User: The target is the YjcQ protein from Paenibacillus, and the binder is a nanobody. What is the site like?

Target: MKIKKNEAIMYLILKYIEQEEDPEFRKIDVEKKDFHAALEKINEAGLATNITFSRGSLLHRIKVAFTNGSRLTQAGRYFITDFESRVD

Starting nanobody: DVQLVESGGGLVQPGGSLRLSCAASGFRFILYTMGWFRQAPGKEREFIGTIGPINGNTWYAVSEKGRFTISRDNSKNTLYLQMNSLRPEDTAVYYCARAALLSRGGDYDYWGQGTLVTVSS

Expert: It is largely helical, with a hydrophobic patch formed by target Ile3, Ala8, Tyr11, Leu12 and Phe83, and charged residues including Lys5, Lys15, Asp29 and Arg86. Numbering is sequential along each chain, not by an antibody scheme. All structures and binding outcomes here are computed predictions, not measurements. Each trial builds on the best design so far, called the reference.

User: Binder Leu102, in CDR3, rests against target Lys15 and Tyr16, and its backbone hydrogen-bonds to Tyr16. Up, down or flat: how does Leu102→His affect predicted binding?

Expert: Down. The variant has no reliable pose, so its contacts are unknown. A polar ring may be a poor substitute for leucine against an aromatic ring and a lysine's hydrocarbon stem.

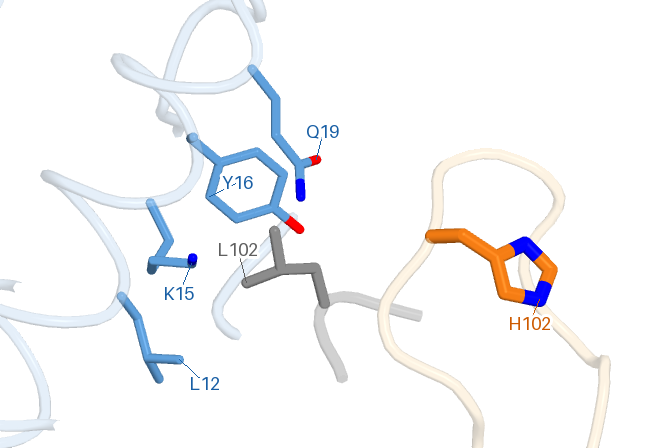
Leu102→His is laid onto the earlier pose, old side chain gray and new orange, with target Leu12, Lys15, Tyr16 and Gln19 in blue. Dashes in these pictures mark polar contacts in a single prediction; the discussion ignores those that don't recur across predictions.

User: At that same contact, is predicted binding diminished by Leu102→Gln?

Expert: Yes, diminished, and again the binder cannot be placed with confidence. Glutamine is flexible but polar, so the loss may reflect reduced hydrophobic contact.

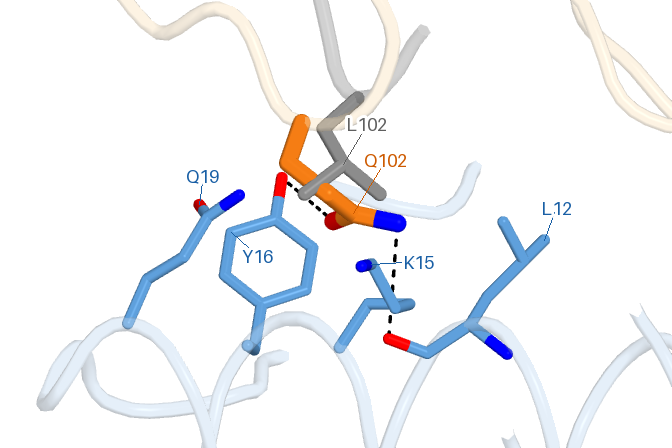
Leu102→Gln is shown with target Leu12, Lys15, Tyr16 and Gln19.

User: Quick question: does Leu102→Tyr make the nanobody bind better?

Expert: No, it is predicted to bind worse, with no trustworthy pose. Together, these substitutions suggest that the spot prefers a compact aliphatic side chain. The starting design remains the reference.

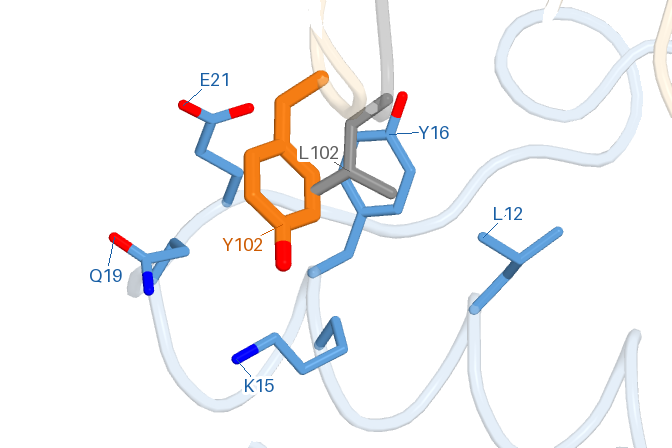
Leu102→Tyr is shown with target Leu12, Lys15, Tyr16, Gln19 and Glu21.

User: Binder Leu31, in CDR1, sits among target Ala8, Tyr11, Leu12 and Phe83. Does Leu31→Val retain less predicted affinity than the reference?

Expert: No, it holds more and becomes the reference. Valine touches the same residues, so its smaller branched shape may fit the patch more comfortably. Nearby, binder Ile30 gains contact with target Ile3, while binder Arg28 loses its hydrogen bond to the target Phe83 backbone and its salt bridge with Asp88.

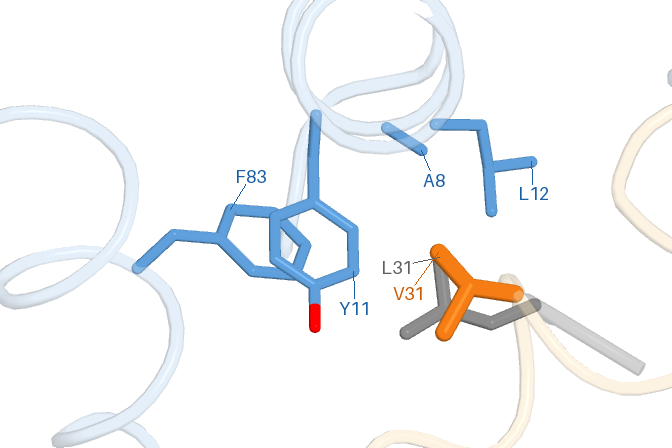
Leu31→Val is shown with target Ala8, Tyr11, Leu12 and Phe83.

User: With binder Val31 now on that patch, does Val31→Met send predicted binding up, down or nowhere?

Expert: Sharply down, and no dependable pose emerges. Valine outranks both leucine and the longer methionine, which suggests that room is limited and hydrophobicity alone is not enough.

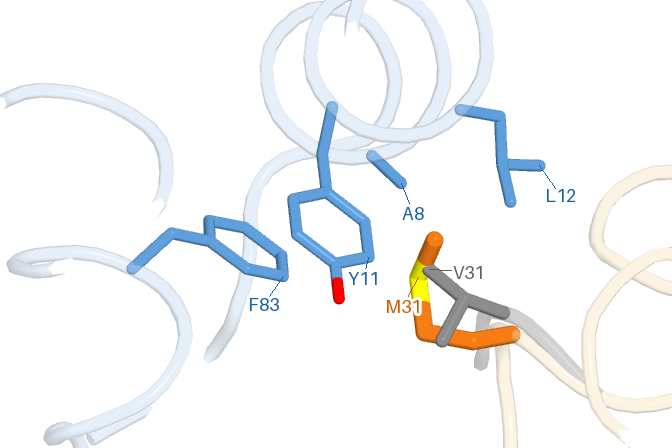
Val31→Met is shown with target Ala8, Tyr11, Leu12 and Phe83.

User: In CDR2, binder Gly52 grazes target Asp29, and binder Asn55 hydrogen-bonds to target Lys5. Is modelled binding diminished by Gly52→Ser + Asn55→Asp?

Expert: No, it is enhanced, and both mutations enter the reference. Ser52 lies against target Asp29. Asp55 forms a salt bridge with target Lys5 and touches Val30, though it also approaches the like-charged Asp34. Binder Arg28 trades a hydrogen bond to the target Glu84 backbone for one to that of Phe83, and settles against Arg86. Charge pairing and closer packing could both help, but neither mutation is isolated.

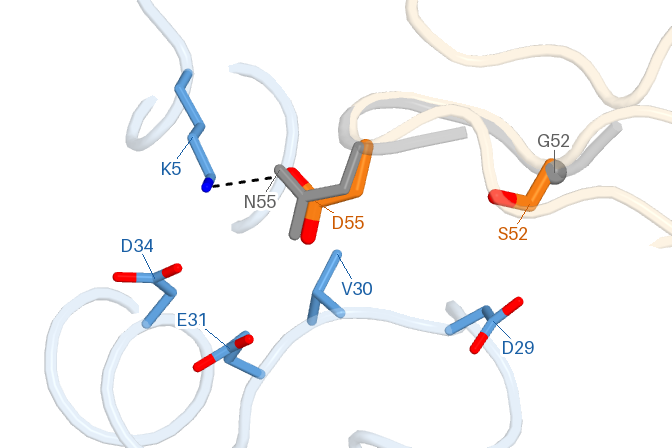
Gly52→Ser + Asn55→Asp is shown with target Lys5, Asp29, Val30, Glu31 and Asp34.

User: Binder Asn57, in CDR2, touches target Asp29 and hydrogen-bonds to both its backbone and its side chain. Does Asn57→Phe bind better?

Expert: No, predicted binding is far worse, and the pose is uncertain. A phenyl ring cannot make those hydrogen bonds and probably sits poorly beside a carboxylate.

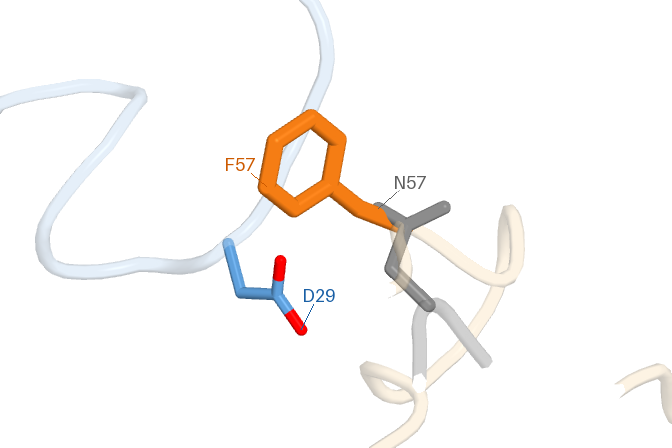
Asn57→Phe is shown with target Asp29.

User: Binder Ile30, in CDR1, contacts target Ile3 and Ala8. Does Ile30→Met retain less affinity than the reference?

Expert: No, its predicted affinity is about the same. Methionine keeps both contacts and also reaches target Lys5, apparently without benefit. Ile30 stays.

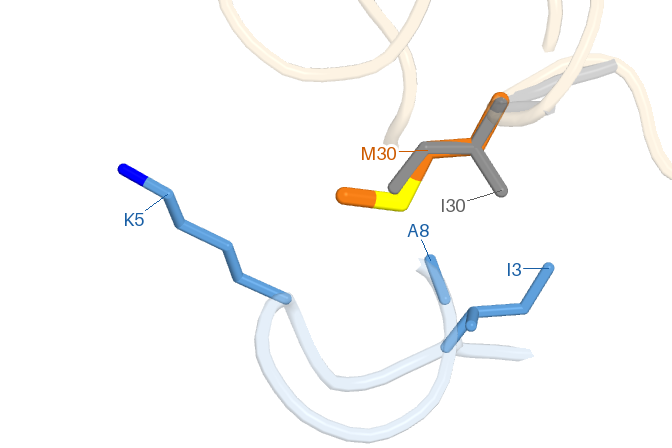
Ile30→Met is shown with target Ile3, Lys5 and Ala8.

User: In CDR2, binder Ser52 lies against target Asp29, while binder Trp59 has no lasting target contact. Up, down or flat for Ser52→Phe + Trp59→Tyr?

Expert: Down, by prediction. Phe52 still touches Asp29, and Tyr59 finds no stable partner. Binder Arg28 loses its hydrogen bond to target Phe83, and binder Pro53 and Arg104 come away from target Leu12 and Lys27, respectively. Bulk at position 52 may shift the binder, although either mutation could contribute.

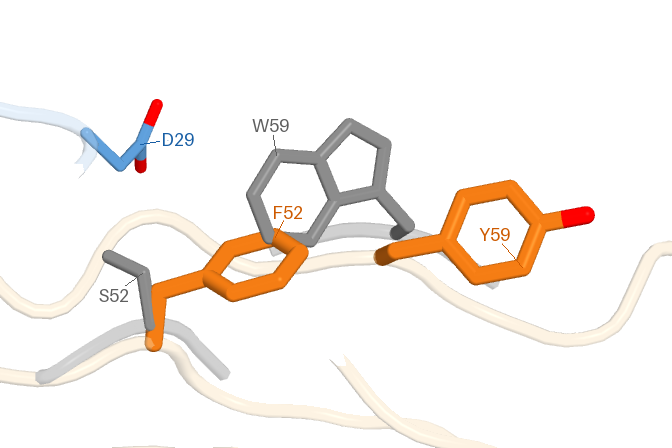
Ser52→Phe + Trp59→Tyr is shown with target Asp29.

User: Binder Leu101, in CDR3, leans on target Tyr11 and Lys15. Is computed binding diminished by Leu101→Tyr?

Expert: Yes, greatly. Tyrosine keeps those contacts, hydrogen-bonds to target Tyr11 and reaches Leu12, while binder Pro53 loses its own contact with Leu12. The added contacts do not explain so large a drop, though the ring may crowd its surroundings.

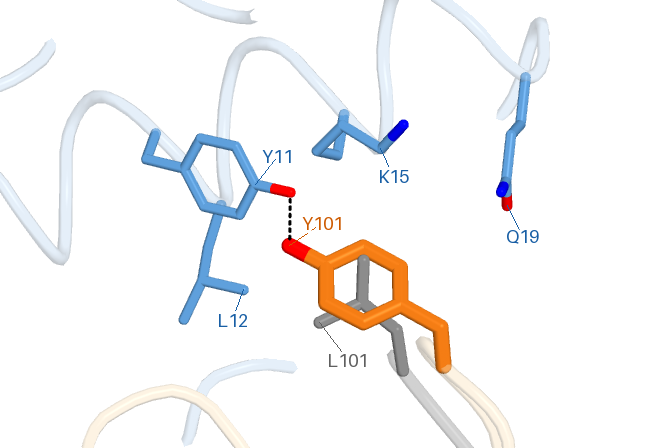
Leu101→Tyr is shown with target Tyr11, Leu12, Lys15 and Gln19.

User: Binder Arg28, in CDR1, lies across target Ile3, Phe83, Arg86 and Val87. It hydrogen-bonds to the Phe83 and Arg86 backbones and forms a salt bridge with Asp88, with its charge close to that of Arg86. Does Arg28→Leu bind better?

Expert: Yes, predicted binding goes up, and this is the new reference. Leucine keeps the packing and adds target Glu84, while giving up the hydrogen bonds and salt bridge. Nonpolar contact with Ile3 and Phe83, along with relief from repulsion by Arg86, plausibly outweighs those losses.

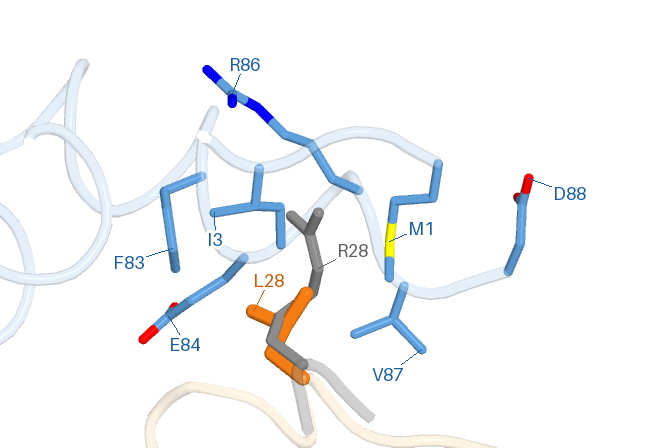
Arg28→Leu is shown with target Ile3, Phe83, Glu84, Arg86, Val87 and Asp88.

User: Next to binder Leu28 and those contacts, binder Phe27 just brushes target Val87. Does Phe27→Tyr + Leu28→Asp retain less predicted affinity than the reference?

Expert: Yes, it retains less. Tyr27 only skims target Val87 and Asp88. Asp28 keeps target Ile3 and Phe83 but loses Glu84, Arg86 and Val87. A short, charged side chain probably suits this hydrophobic surface poorly, though the two mutations cannot be separated.

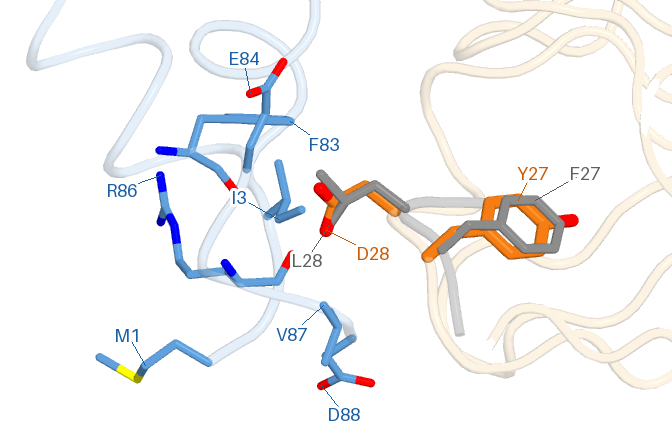
Phe27→Tyr + Leu28→Asp is shown with target Ile3, Phe83, Glu84, Arg86, Val87 and Asp88.

User: Binder Asp55 pairs with target Lys5 and touches Val30, near Asp34. Binder Leu102 now contacts target Lys15, Tyr16 and Gln19. Up, down or flat for Asp55→Asn + Leu102→Tyr?

Expert: Far down, as modelled. Asn55 loses the salt bridge and makes only glancing contacts. Tyr102 keeps leucine's partners and hydrogen-bonds to the target Lys15 backbone. At target Asp29, binder Ser52 gains a hydrogen bond while binder Asn57 loses its bond to the backbone. Binder Pro53 and Leu101 also part from target Leu12 and Tyr11, respectively. Tyr102 alone was unfavorable in the starting design, and the missing charge pair may add to the cost.

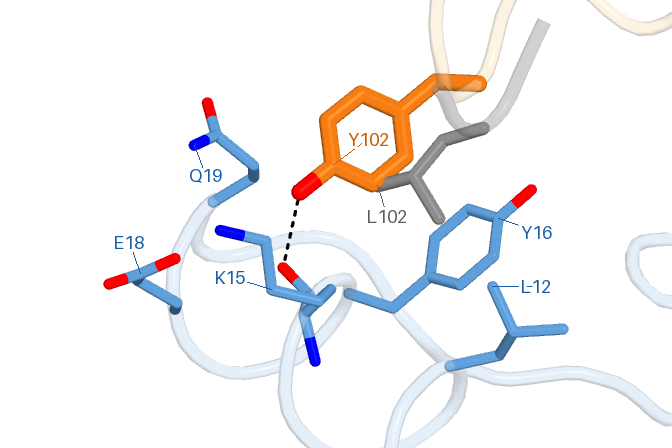
Leu102→Tyr is shown with target Leu12, Lys15, Tyr16, Glu18 and Gln19.

User: Binder Arg104, in CDR3, rests on target Lys27. Is predicted binding diminished by Arg104→Tyr?

Expert: Yes, diminished. Tyrosine touches Lys27 too, so the contacts offer no explanation. Arg104 stays.

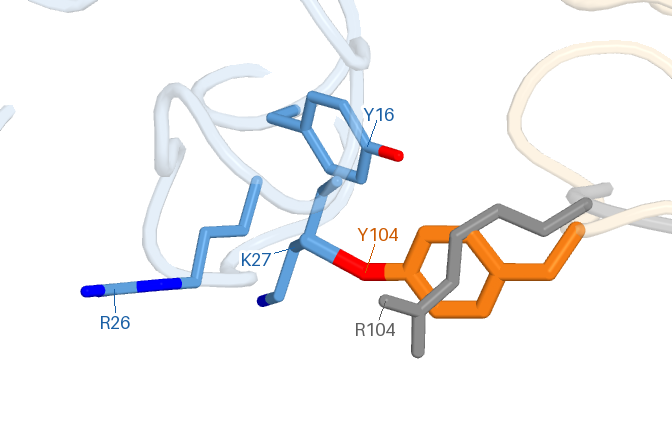
Arg104→Tyr is shown with target Tyr16, Arg26 and Lys27.

User: Binder Gly26, in CDR1, scarcely reaches target Val87. Does Gly26→Tyr make the nanobody bind better?

Expert: No, predicted binding stays about the same. The ring meets target Asp88, but this peripheral contact seems to add little, and Gly26 is kept.

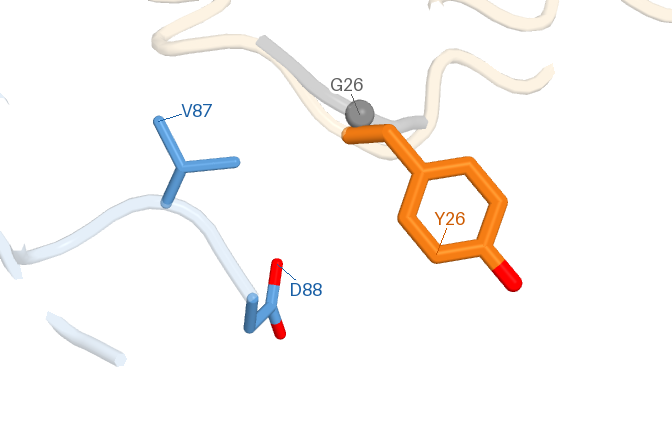
Gly26→Tyr is shown with target Val87 and Asp88.

User: Binder Ile30 still contacts target Ile3 and Ala8. Does Ile30→Val retain less affinity than the reference?

Expert: No, it is expected to retain about the same, so the reference is unchanged. Valine keeps Ile3 and loses Ala8. With methionine also neutral, this position appears tolerant of nonpolar side chains of different lengths.

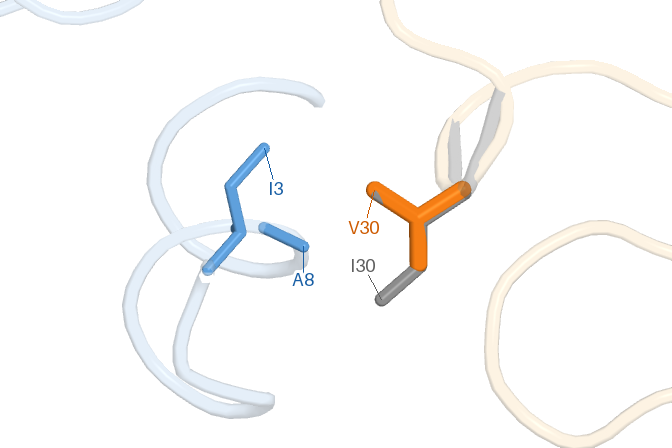
Ile30→Val is shown with target Ile3 and Ala8.

User: Which design is best overall?

Expert: The one carrying Arg28→Leu + Leu31→Val + Gly52→Ser + Asn55→Asp. It is predicted to bind far better than the start, and its interface is modelled with confidence.

Final nanobody: DVQLVESGGGLVQPGGSLRLSCAASGFLFIVYTMGWFRQAPGKEREFIGTISPIDGNTWYAVSEKGRFTISRDNSKNTLYLQMNSLRPEDTAVYYCARAALLSRGGDYDYWGQGTLVTVSS

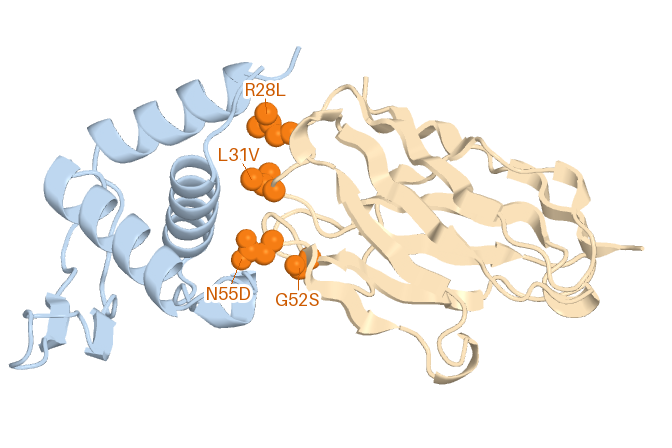
The final complex shows the target in pale blue and the binder in pale orange, with side chains that differ from the start as orange spheres.

User: What does this target want from a binder?

Expert: In CDR1, the predictions favor modestly sized hydrophobic side chains: binder Leu28 against target Ile3 and Phe83, and binder Val31 among target Ala8, Tyr11, Leu12 and Phe83. Binder positions 26 and 30 are more forgiving.

In CDR2, they favor short polar side chains: binder Asn57 hydrogen-bonding to target Asp29, and the jointly introduced Ser52 and Asp55, which meet target Asp29 and Lys5. Binder Pro53 and Ile54 supply nonpolar packing, though neither is varied here.

In CDR3, they favor leucines at binder positions 101 and 102, along the target helix bearing Tyr11, Lys15 and Tyr16, and arginine over tyrosine at binder position 104.

They argue against methionine at binder position 31, phenylalanine at 57, tyrosine at 101, and polar or aromatic replacements at 102. Aspartate at 28 and phenylalanine at 52 are suspect, but appear only alongside other mutations. Matching size and polarity seems to matter more for predicted binding than adding contacts.